Reading a nanobody interface with an SRPBCC domain-containing protein

The surface this nanobody covers on its target, an SRPBCC domain-containing protein from Sporosarcina, has three parts: a loop rich in charged residues, strands bearing methionines and aromatic rings, and a neighboring patch of helix and loop lined with tyrosines.

Target sequence: MKTNSKSILIKKDLETVWNAIANDEVFSIWYAPGSKWNIPIFKAGEQATFTLMPSSYNDLKKEESMTMKFTIKEVVQNQKISYYWDSNQILFSIELSSEPDGTRVEFNQEGFAYSLANLNAYLENQELPYS

Starting nanobody sequence: QVQLVESGGGLVQPGGSLRLSCAASGFTISDYLMGWYRQAPGKQRELVARFLIDSTPYYADSVKGRFTISGDNAKNTVYLQMNSLKPEDTAVYYCNALEITIDPFRRGPQYWGQGTQVTVSS

Computed backbone of the complex, before any changes:
């Protein structure tokens, strides 16, 4: 059964949370440990790629990897990044908003609860719950 | 309804070539990890080749350099070009589709075709 959460509240300010998203090395750590985002330029129109590596969560063979290509649609400092999956033009986005007790991080669709939990653990300097 | 229909199998002499086709319906092949498996008599089904269309394919070591997987989005069809065939390539070949999710922690469902027989014999 799929996870239904689209968002998480992180007890950190907007800028701290944003810096963990707008850095492809850090993004790779929490989004999918062992796999890699490559985003050389965080700017609309630029290419982003995600390379999924073998893990206990997928059926990839030891020497197998799967690279998905995206085109960045929008980057708004401390607020939002969005990107199209090139193969089918599905839009993905991550938005930040301030709340009294922290920063809400929201994907535009369900299914990223594990990645969001990892982001929170990363920012709290804790062991990632899903790797 | 998801369906995969393989064709192109047959009898061929060693050193010969065959091209298998897998016509997909009920989904778009570009959203799936498309692959070919084979099962020889008395053996387990094994992965032969698999790819996300327009990405670098995976090939089993036993077929590298001889087999090529490719796809045609307009026909929603995946192919396996098999060159330099050997008797040990004799098997039923199955098309497989694994739905890709962008969620790195989830597998999508799998679908299988009915298979097509390839026999490599003098």
């Amino acid at each position: 059964m799929k996870t239904n959460s689209k968002s998480i509240l992180i007890k950190k300010d907007l800028e701290t949370v944003w810096n963990a998203i707008a850095n492809d090395e850090v993004f790779s750590i929490w989004y999918a440990p062992g796999s890699k985002w490559n985003i050389p330029i965080f700017k609309a129109g630029e290419q982003a790629t995600f390379t999924l590596m073998p893990s206990s969560y997928n059926d990839l063979k030891k020497e197998e990897s799967m690279t998905m290509k995206f085109t960045i649609k929008e980057v708004v400092q401390n607020q939002k990044i969005s990107y199209y999956w090139d193969s089918n033009q599905i839009l993905f986005s991550i938005e930040l908003s301030s709340e009294p007790d922290g920063t809400r991080v929201e994907f535009n669709q369900e299914g990223f609860a594990y990645s969001l939990a990892n982001l929170n653990a990363y920012l709290e300097n804790q062991e990632l719950p899903y790797s | 309804q998801v369906q995969l229909v393989e064709s192109g199998g047959g009898l061929v002499q060693p050193g010969g070539s065959l091209r298998l086709s897998c016509a997909a319906s009920g989904f778009t092949i570009s959203d799936y990890l498309m692959g070919w498996y084979r099962q020889a008599p008395g053996k387990q089904r094994e992965l032969v080749a698999r790819f996300l269309i327009d990405s670098t394919p995976y090939y089993a070591d036993s077929v590298k350099g001889r087999f090529t997987i490719s796809g045609d989005n307009a026909k929603n069809t995946v192919y396996l070009q098999m060159n330099s065939l050997k008797p040990e390539d004799t098997a039923v070949y199955y098309c497989n589709a694994l739905e890709i999710t962008i969620d790195p922690f989830r597998r999508g469902p799998q679908y299988w075709g009915q298979g097509t027989q390839v026999t490599v014999s003098s």

Residues are numbered sequentially along each chain, without an antibody numbering scheme. All structures and outcomes here are computed predictions, and none has been checked by experiment.

At the start, the binder's CDR2 meets the target's charged loop around Asp59 and Glu64, along with nearby Met66. CDR3 stretches from the target's Trp85 and Phe92 across to its Tyr114 and Tyr130. Each mutant is made from the best design so far, called the parent.

The first mutant combines L33N, D103E and P104I, and is predicted to perform far worse against the target than the parent. In the parent, Leu33 of CDR1 only grazes the target, while CDR3 rests Asp103 against target Gly111 and Pro104 against target Tyr31 and Ala32. The mutant has no reliable bound structure. Losing a rigid proline may loosen CDR3, but the three swaps cannot be separated.

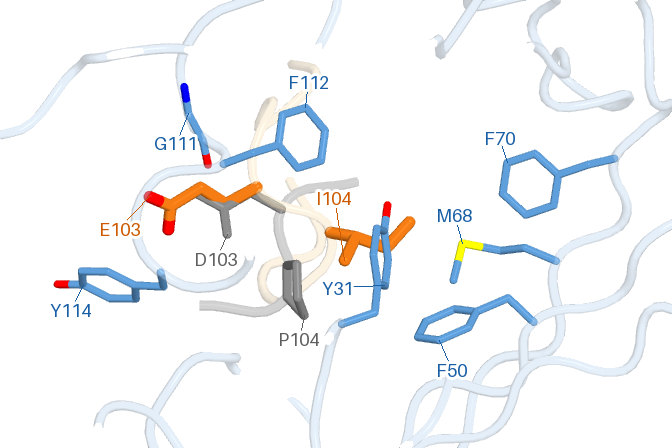
P104I and D103E near target Tyr31, Phe50 and Gly111, with old side chains gray, new ones orange and target residues blue. Here and below, any dashes link polar atoms that lie close in one sampled model; the description keeps to bonds found in a majority of the models.

If R50T and Q110F go ahead, the parent is expected to remain much the better binder. Its Arg50, in CDR2, hydrogen-bonds to the backbone of target Asp59 and forms a salt bridge with target Glu64, whereas its Gln110, in CDR3, just brushes that aspartate. The mutant cannot be placed with confidence. Threonine is short and uncharged, so losing the arginine is a plausible, unproven cause.

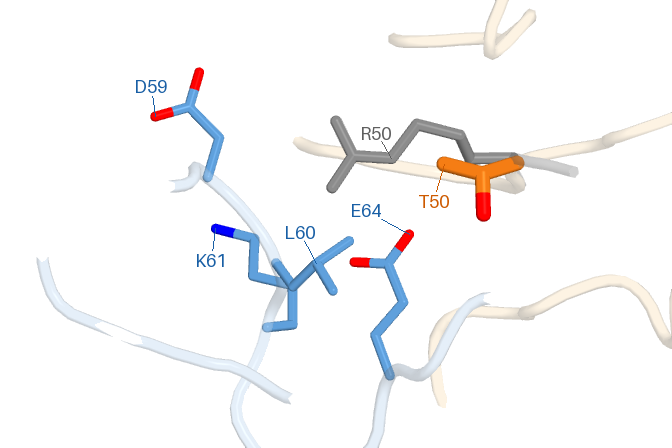
R50T laid onto the parent's pose, beside target Asp59, Lys61 and Glu64.

R50W, R106N and R107S, when placed in the parent, shift predicted binding very unfavorably. Besides Arg50, the binder gives up two CDR3 arginines: Arg106, which hardly reaches target Tyr57, and Arg107, which pairs with target Asp59. No dependable pose emerges, perhaps because so much positive charge is removed near an acidic loop.

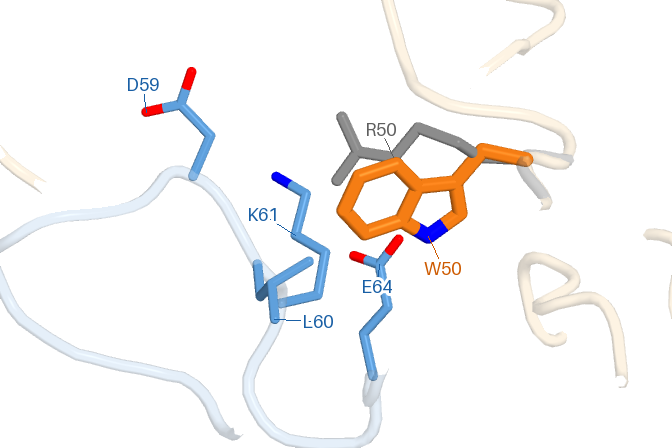
R50W laid onto the parent's pose, beside target Asp59, Leu60 and Glu64.

With L33R, the modelled interface is likely better than the parent's. Leucine only skims target Leu60, Glu64 and Met66, but arginine forms a salt bridge with target Asp59 and lies against Met66. Its long stem and charged tip seem to suit this border between greasy and acidic surface. Binder Asp31 also gains a hydrogen bond to target Ser87. This mutant becomes the parent.

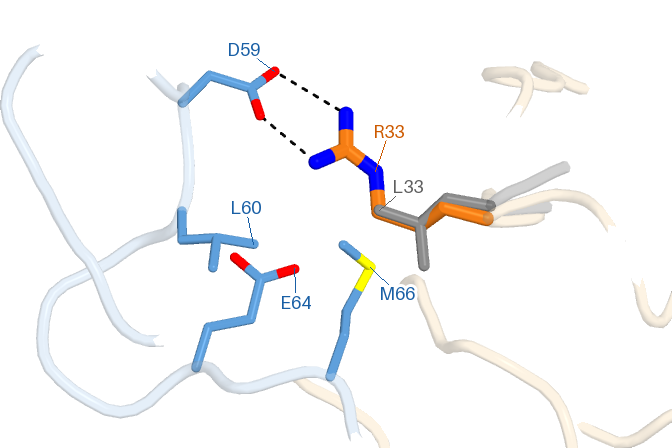
L33R with target Asp59, Leu60, Glu64 and Met66.

In the presence of D31T and F105Y, predicted binding appears enhanced. In CDR1, Thr31 gives up the aspartate's hydrogen bond to target Ser87 but nestles against target Trp85, Ser87 and Asn88. In CDR3, Tyr105 keeps the ring contacts with target Tyr57, Tyr114 and Tyr130, and adds hydrogen bonds to target Asn118 and the Tyr130 backbone, which a phenylalanine side chain cannot make. Binder Ser30 also picks up a hydrogen bond to the Ser87 backbone. Either swap may be responsible, and both are carried forward.

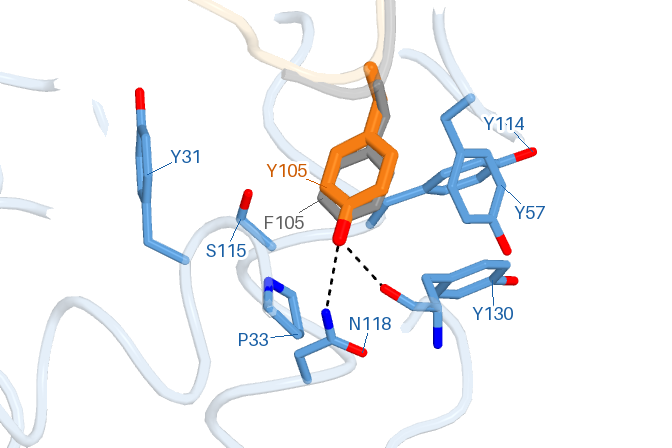
F105Y among target Tyr57, Tyr114, Asn118 and Tyr130.

Per the model, combining L52W, S55L and R107H probably impairs recognition of the target. In CDR2, Trp52 keeps the contact with target Met66, reaches target Trp85 and hydrogen-bonds to the backbone of target Thr67. However, binder Leu55 loses the serine's bond to that backbone, and binder His107 lets go of target Asn58 and Asp59. CDR1 loses contacts too. The losses seem to outweigh the gains, and the parent stays.

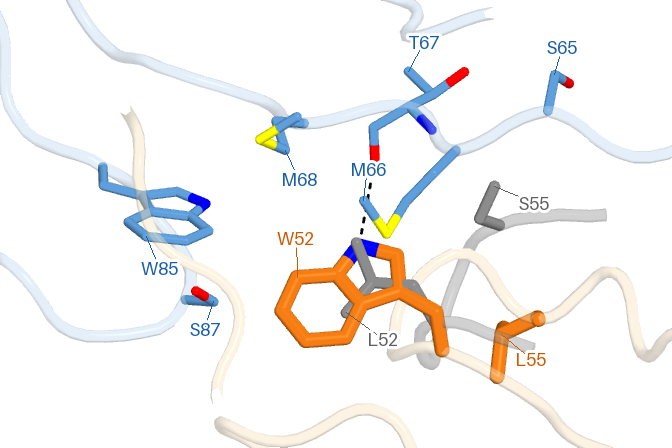
L52W and S55L near target Met66, Thr67 and Trp85.

Against the target, the I100L mutant is predicted to perform worse than the parent. Isoleucine at this CDR3 position touches both target Met66 and Trp85, while leucine keeps only Met66. The two side chains are the same size, so the position of the branch probably matters to the fit.

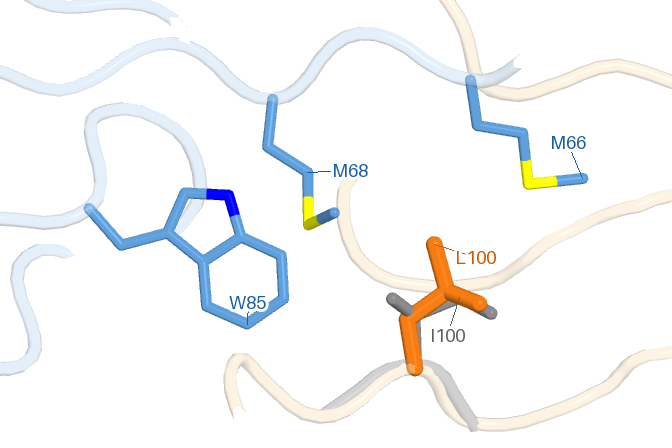
I100L with target Met66, Met68 and Trp85.

If the reversion R33L goes ahead, the parent is expected to be the better binder by far. Binder Leu33 still touches target Met66, but the salt bridge to target Asp59 disappears, as does one that binder Arg50 makes to the same aspartate in the parent. This suggests that position 33 helps organize a shared polar network.

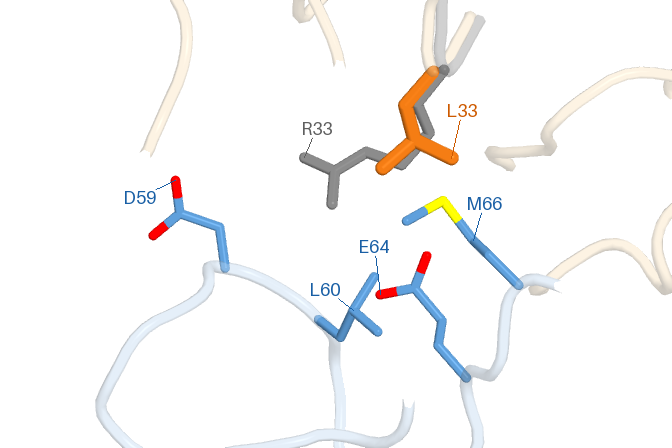
R33L beside target Asp59, Glu64 and Met66.

R33L and I100V, placed together in the parent, shift modelled binding sharply for the worse. Binder Val100 preserves the isoleucine's contacts with target Met66 and Trp85, but Leu33 makes only glancing contact, and the bridges to target Asp59 vanish again. Since R33L alone causes a large drop, this mutant says little about valine.

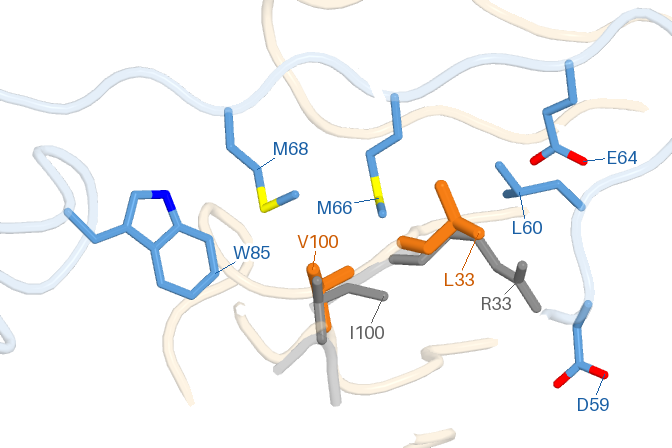
I100V and R33L with target Asp59, Met66 and Trp85.

For L52F, I102P and R106Y, the computed interface is likely better than the parent's. Binder Phe52 sits on target Met66, as leucine did. In CDR3, Pro102 retains the backbone hydrogen bond to target Tyr31 and the contacts with target Phe70 and Phe92, while trading the target's Tyr83 and Phe112 for Trp85. Binder position 106 has no lasting contact before or after. Elsewhere, binder Asp54 reaches target Lys69 and binder Asp103 bonds to the Phe112 backbone, though some contacts, including binder Ile100 with Trp85, are lost. Proline may steady the loop against the aromatic surface, but no swap is tested alone. All three enter the parent.

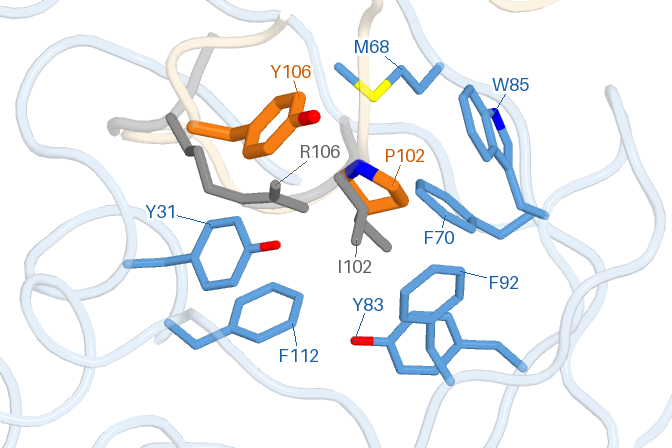
I102P and R106Y, with target Tyr31, Phe70, Trp85 and Phe92.

In the presence of R33Y, predicted binding appears essentially unaffected. Binder Tyr33 replaces the salt bridge to target Asp59 with a hydrogen bond to target Glu64, and still leans on target Met66. The position therefore seems to need a polar link to the acidic loop, with or without a positive charge. The parent keeps Arg33.

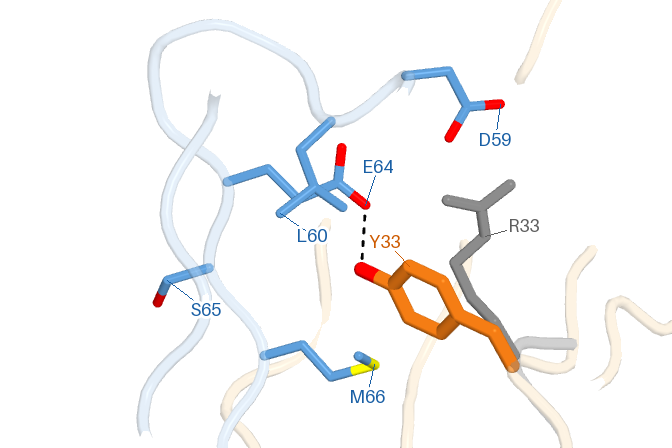
R33Y beside target Asp59, Glu64 and Met66.

Per the model, S55L with I100N and P104V probably impairs recognition severely. In the parent, Ser55 bonds to the backbone of target Thr67, Ile100 covers target Met66 and Met68, and Pro104 fits against target Tyr31, Ala32 and Phe50. Polar asparagine looks ill suited to the methionines, but the mutant has no trustworthy pose, and any of the swaps could contribute.

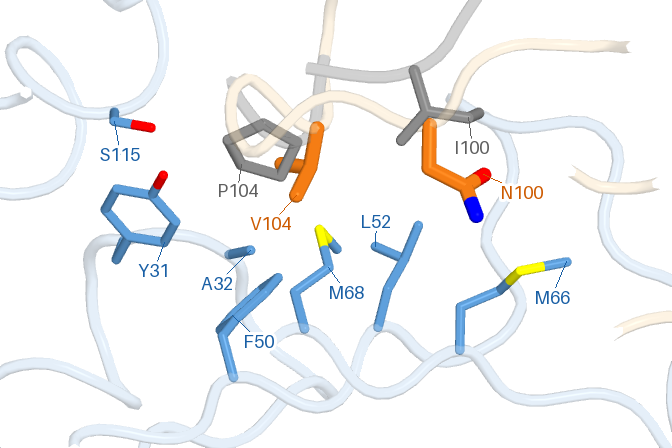
P104V and I100N near target Tyr31, Phe50, Met66 and Met68.

The mutant carrying R50Y and P104I is predicted to perform far worse than the parent, and its placement on the target is uncertain. It removes both the arginine that bridges target Asp59 and Glu64 and the proline seated against target Tyr31. Tyrosine cannot form those salt bridges, and isoleucine cannot constrain a backbone as proline does, so either loss may matter.

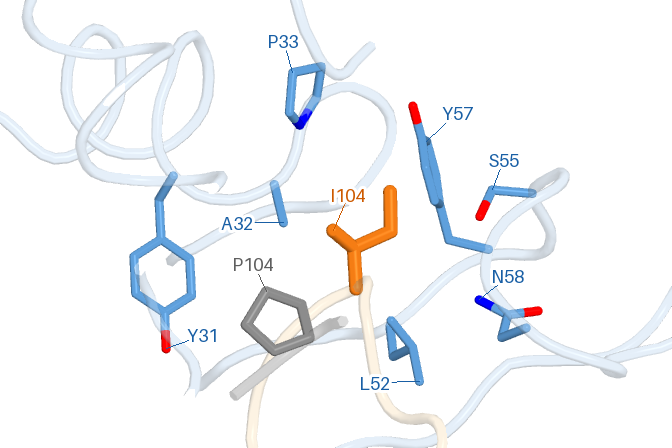
P104I near target Tyr31, Ala32, Pro33 and Tyr57.

If D103T, P104V and Y105W go ahead, the parent is expected to remain a far better binder. Binder Thr103 touches target Gly111 and Phe112 but lacks the aspartate's bond to the Phe112 backbone. Binder Val104 exchanges target Tyr31 for target Leu52. Binder Trp105 spreads onto target Ala32 and Pro33 and hydrogen-bonds to target Ser115, yet forfeits the bonds to target Asn118 and Tyr130. Broad contact apparently does not replace the parent's particular hydrogen bonds and loop shape.

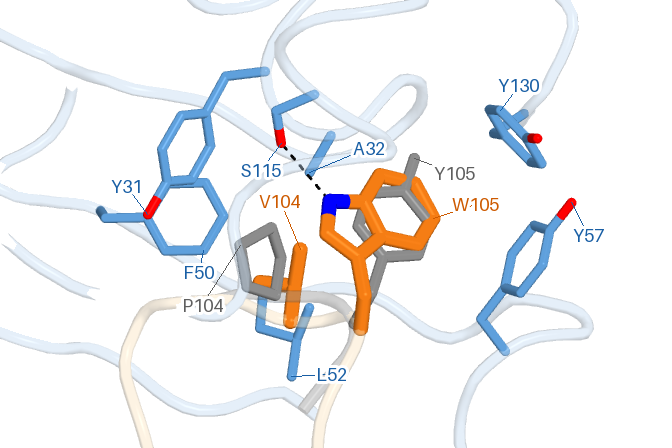
Y105W and P104V among target Tyr31, Ala32, Ser115 and Tyr130.

F52Q and Y58G, when placed in the parent, shift predicted binding unfavorably. Binder Gln52 still meets target Met66, but glycine removes the CDR2 ring that lies along target Lys61, Glu63 and Glu64. The binder's framework Leu47 also loses Lys61, and its Arg33 loses Met66. The missing ring may leave the charged loop less well supported, although the glutamine could share the blame.

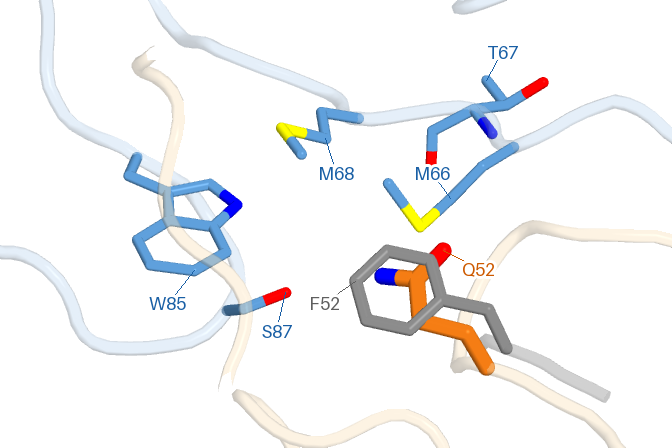
F52Q with target Met66, Thr67 and Trp85.

The best design overall carries D31T, L33R, L52F, I102P, F105Y and R106Y. It is predicted to bind far better than the starting nanobody, and its interface is modelled with confidence.

Final sequence: QVQLVESGGGLVQPGGSLRLSCAASGFTISTYRMGWYRQAPGKQRELVARFFIDSTPYYADSVKGRFTISGDNAKNTVYLQMNSLKPEDTAVYYCNALEITPDPYYRGPQYWGQGTQVTVSS

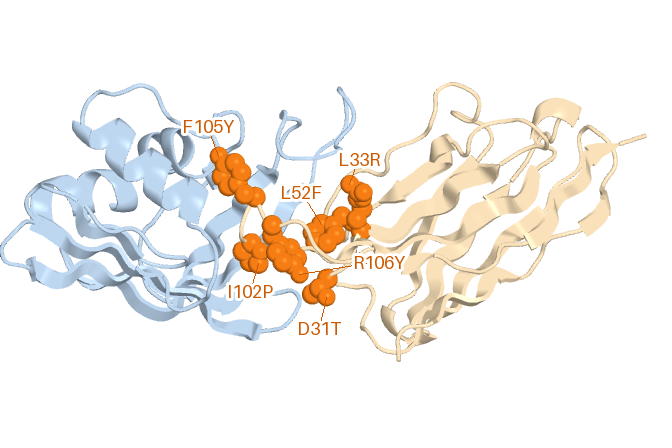
The whole final complex, with the target pale blue, the binder pale orange and side chains that differ from the start as orange spheres.

At the target's charged loop, the predictions favor long, polar binder side chains: arginine or tyrosine at 33, supported by Arg50 and Tyr58. Over the target's methionines and aromatic strands, they favor a hydrophobic set of binder residues, Phe52, Ile100 and Pro102, bordered by Thr31 and a hydrogen-bonding Ser55. Toward the tyrosine-lined patch, they favor binder Asp103, Pro104 and Tyr105, which combine ring contacts with specific hydrogen bonds.

The clearest things to avoid, each shown by a single swap, are leucine at binder position 33 or 100. Every mutant that replaces binder Arg50 or Pro104 is also predicted to be far worse, so both are best kept, although those swaps always come with others and their individual weight remains uncertain.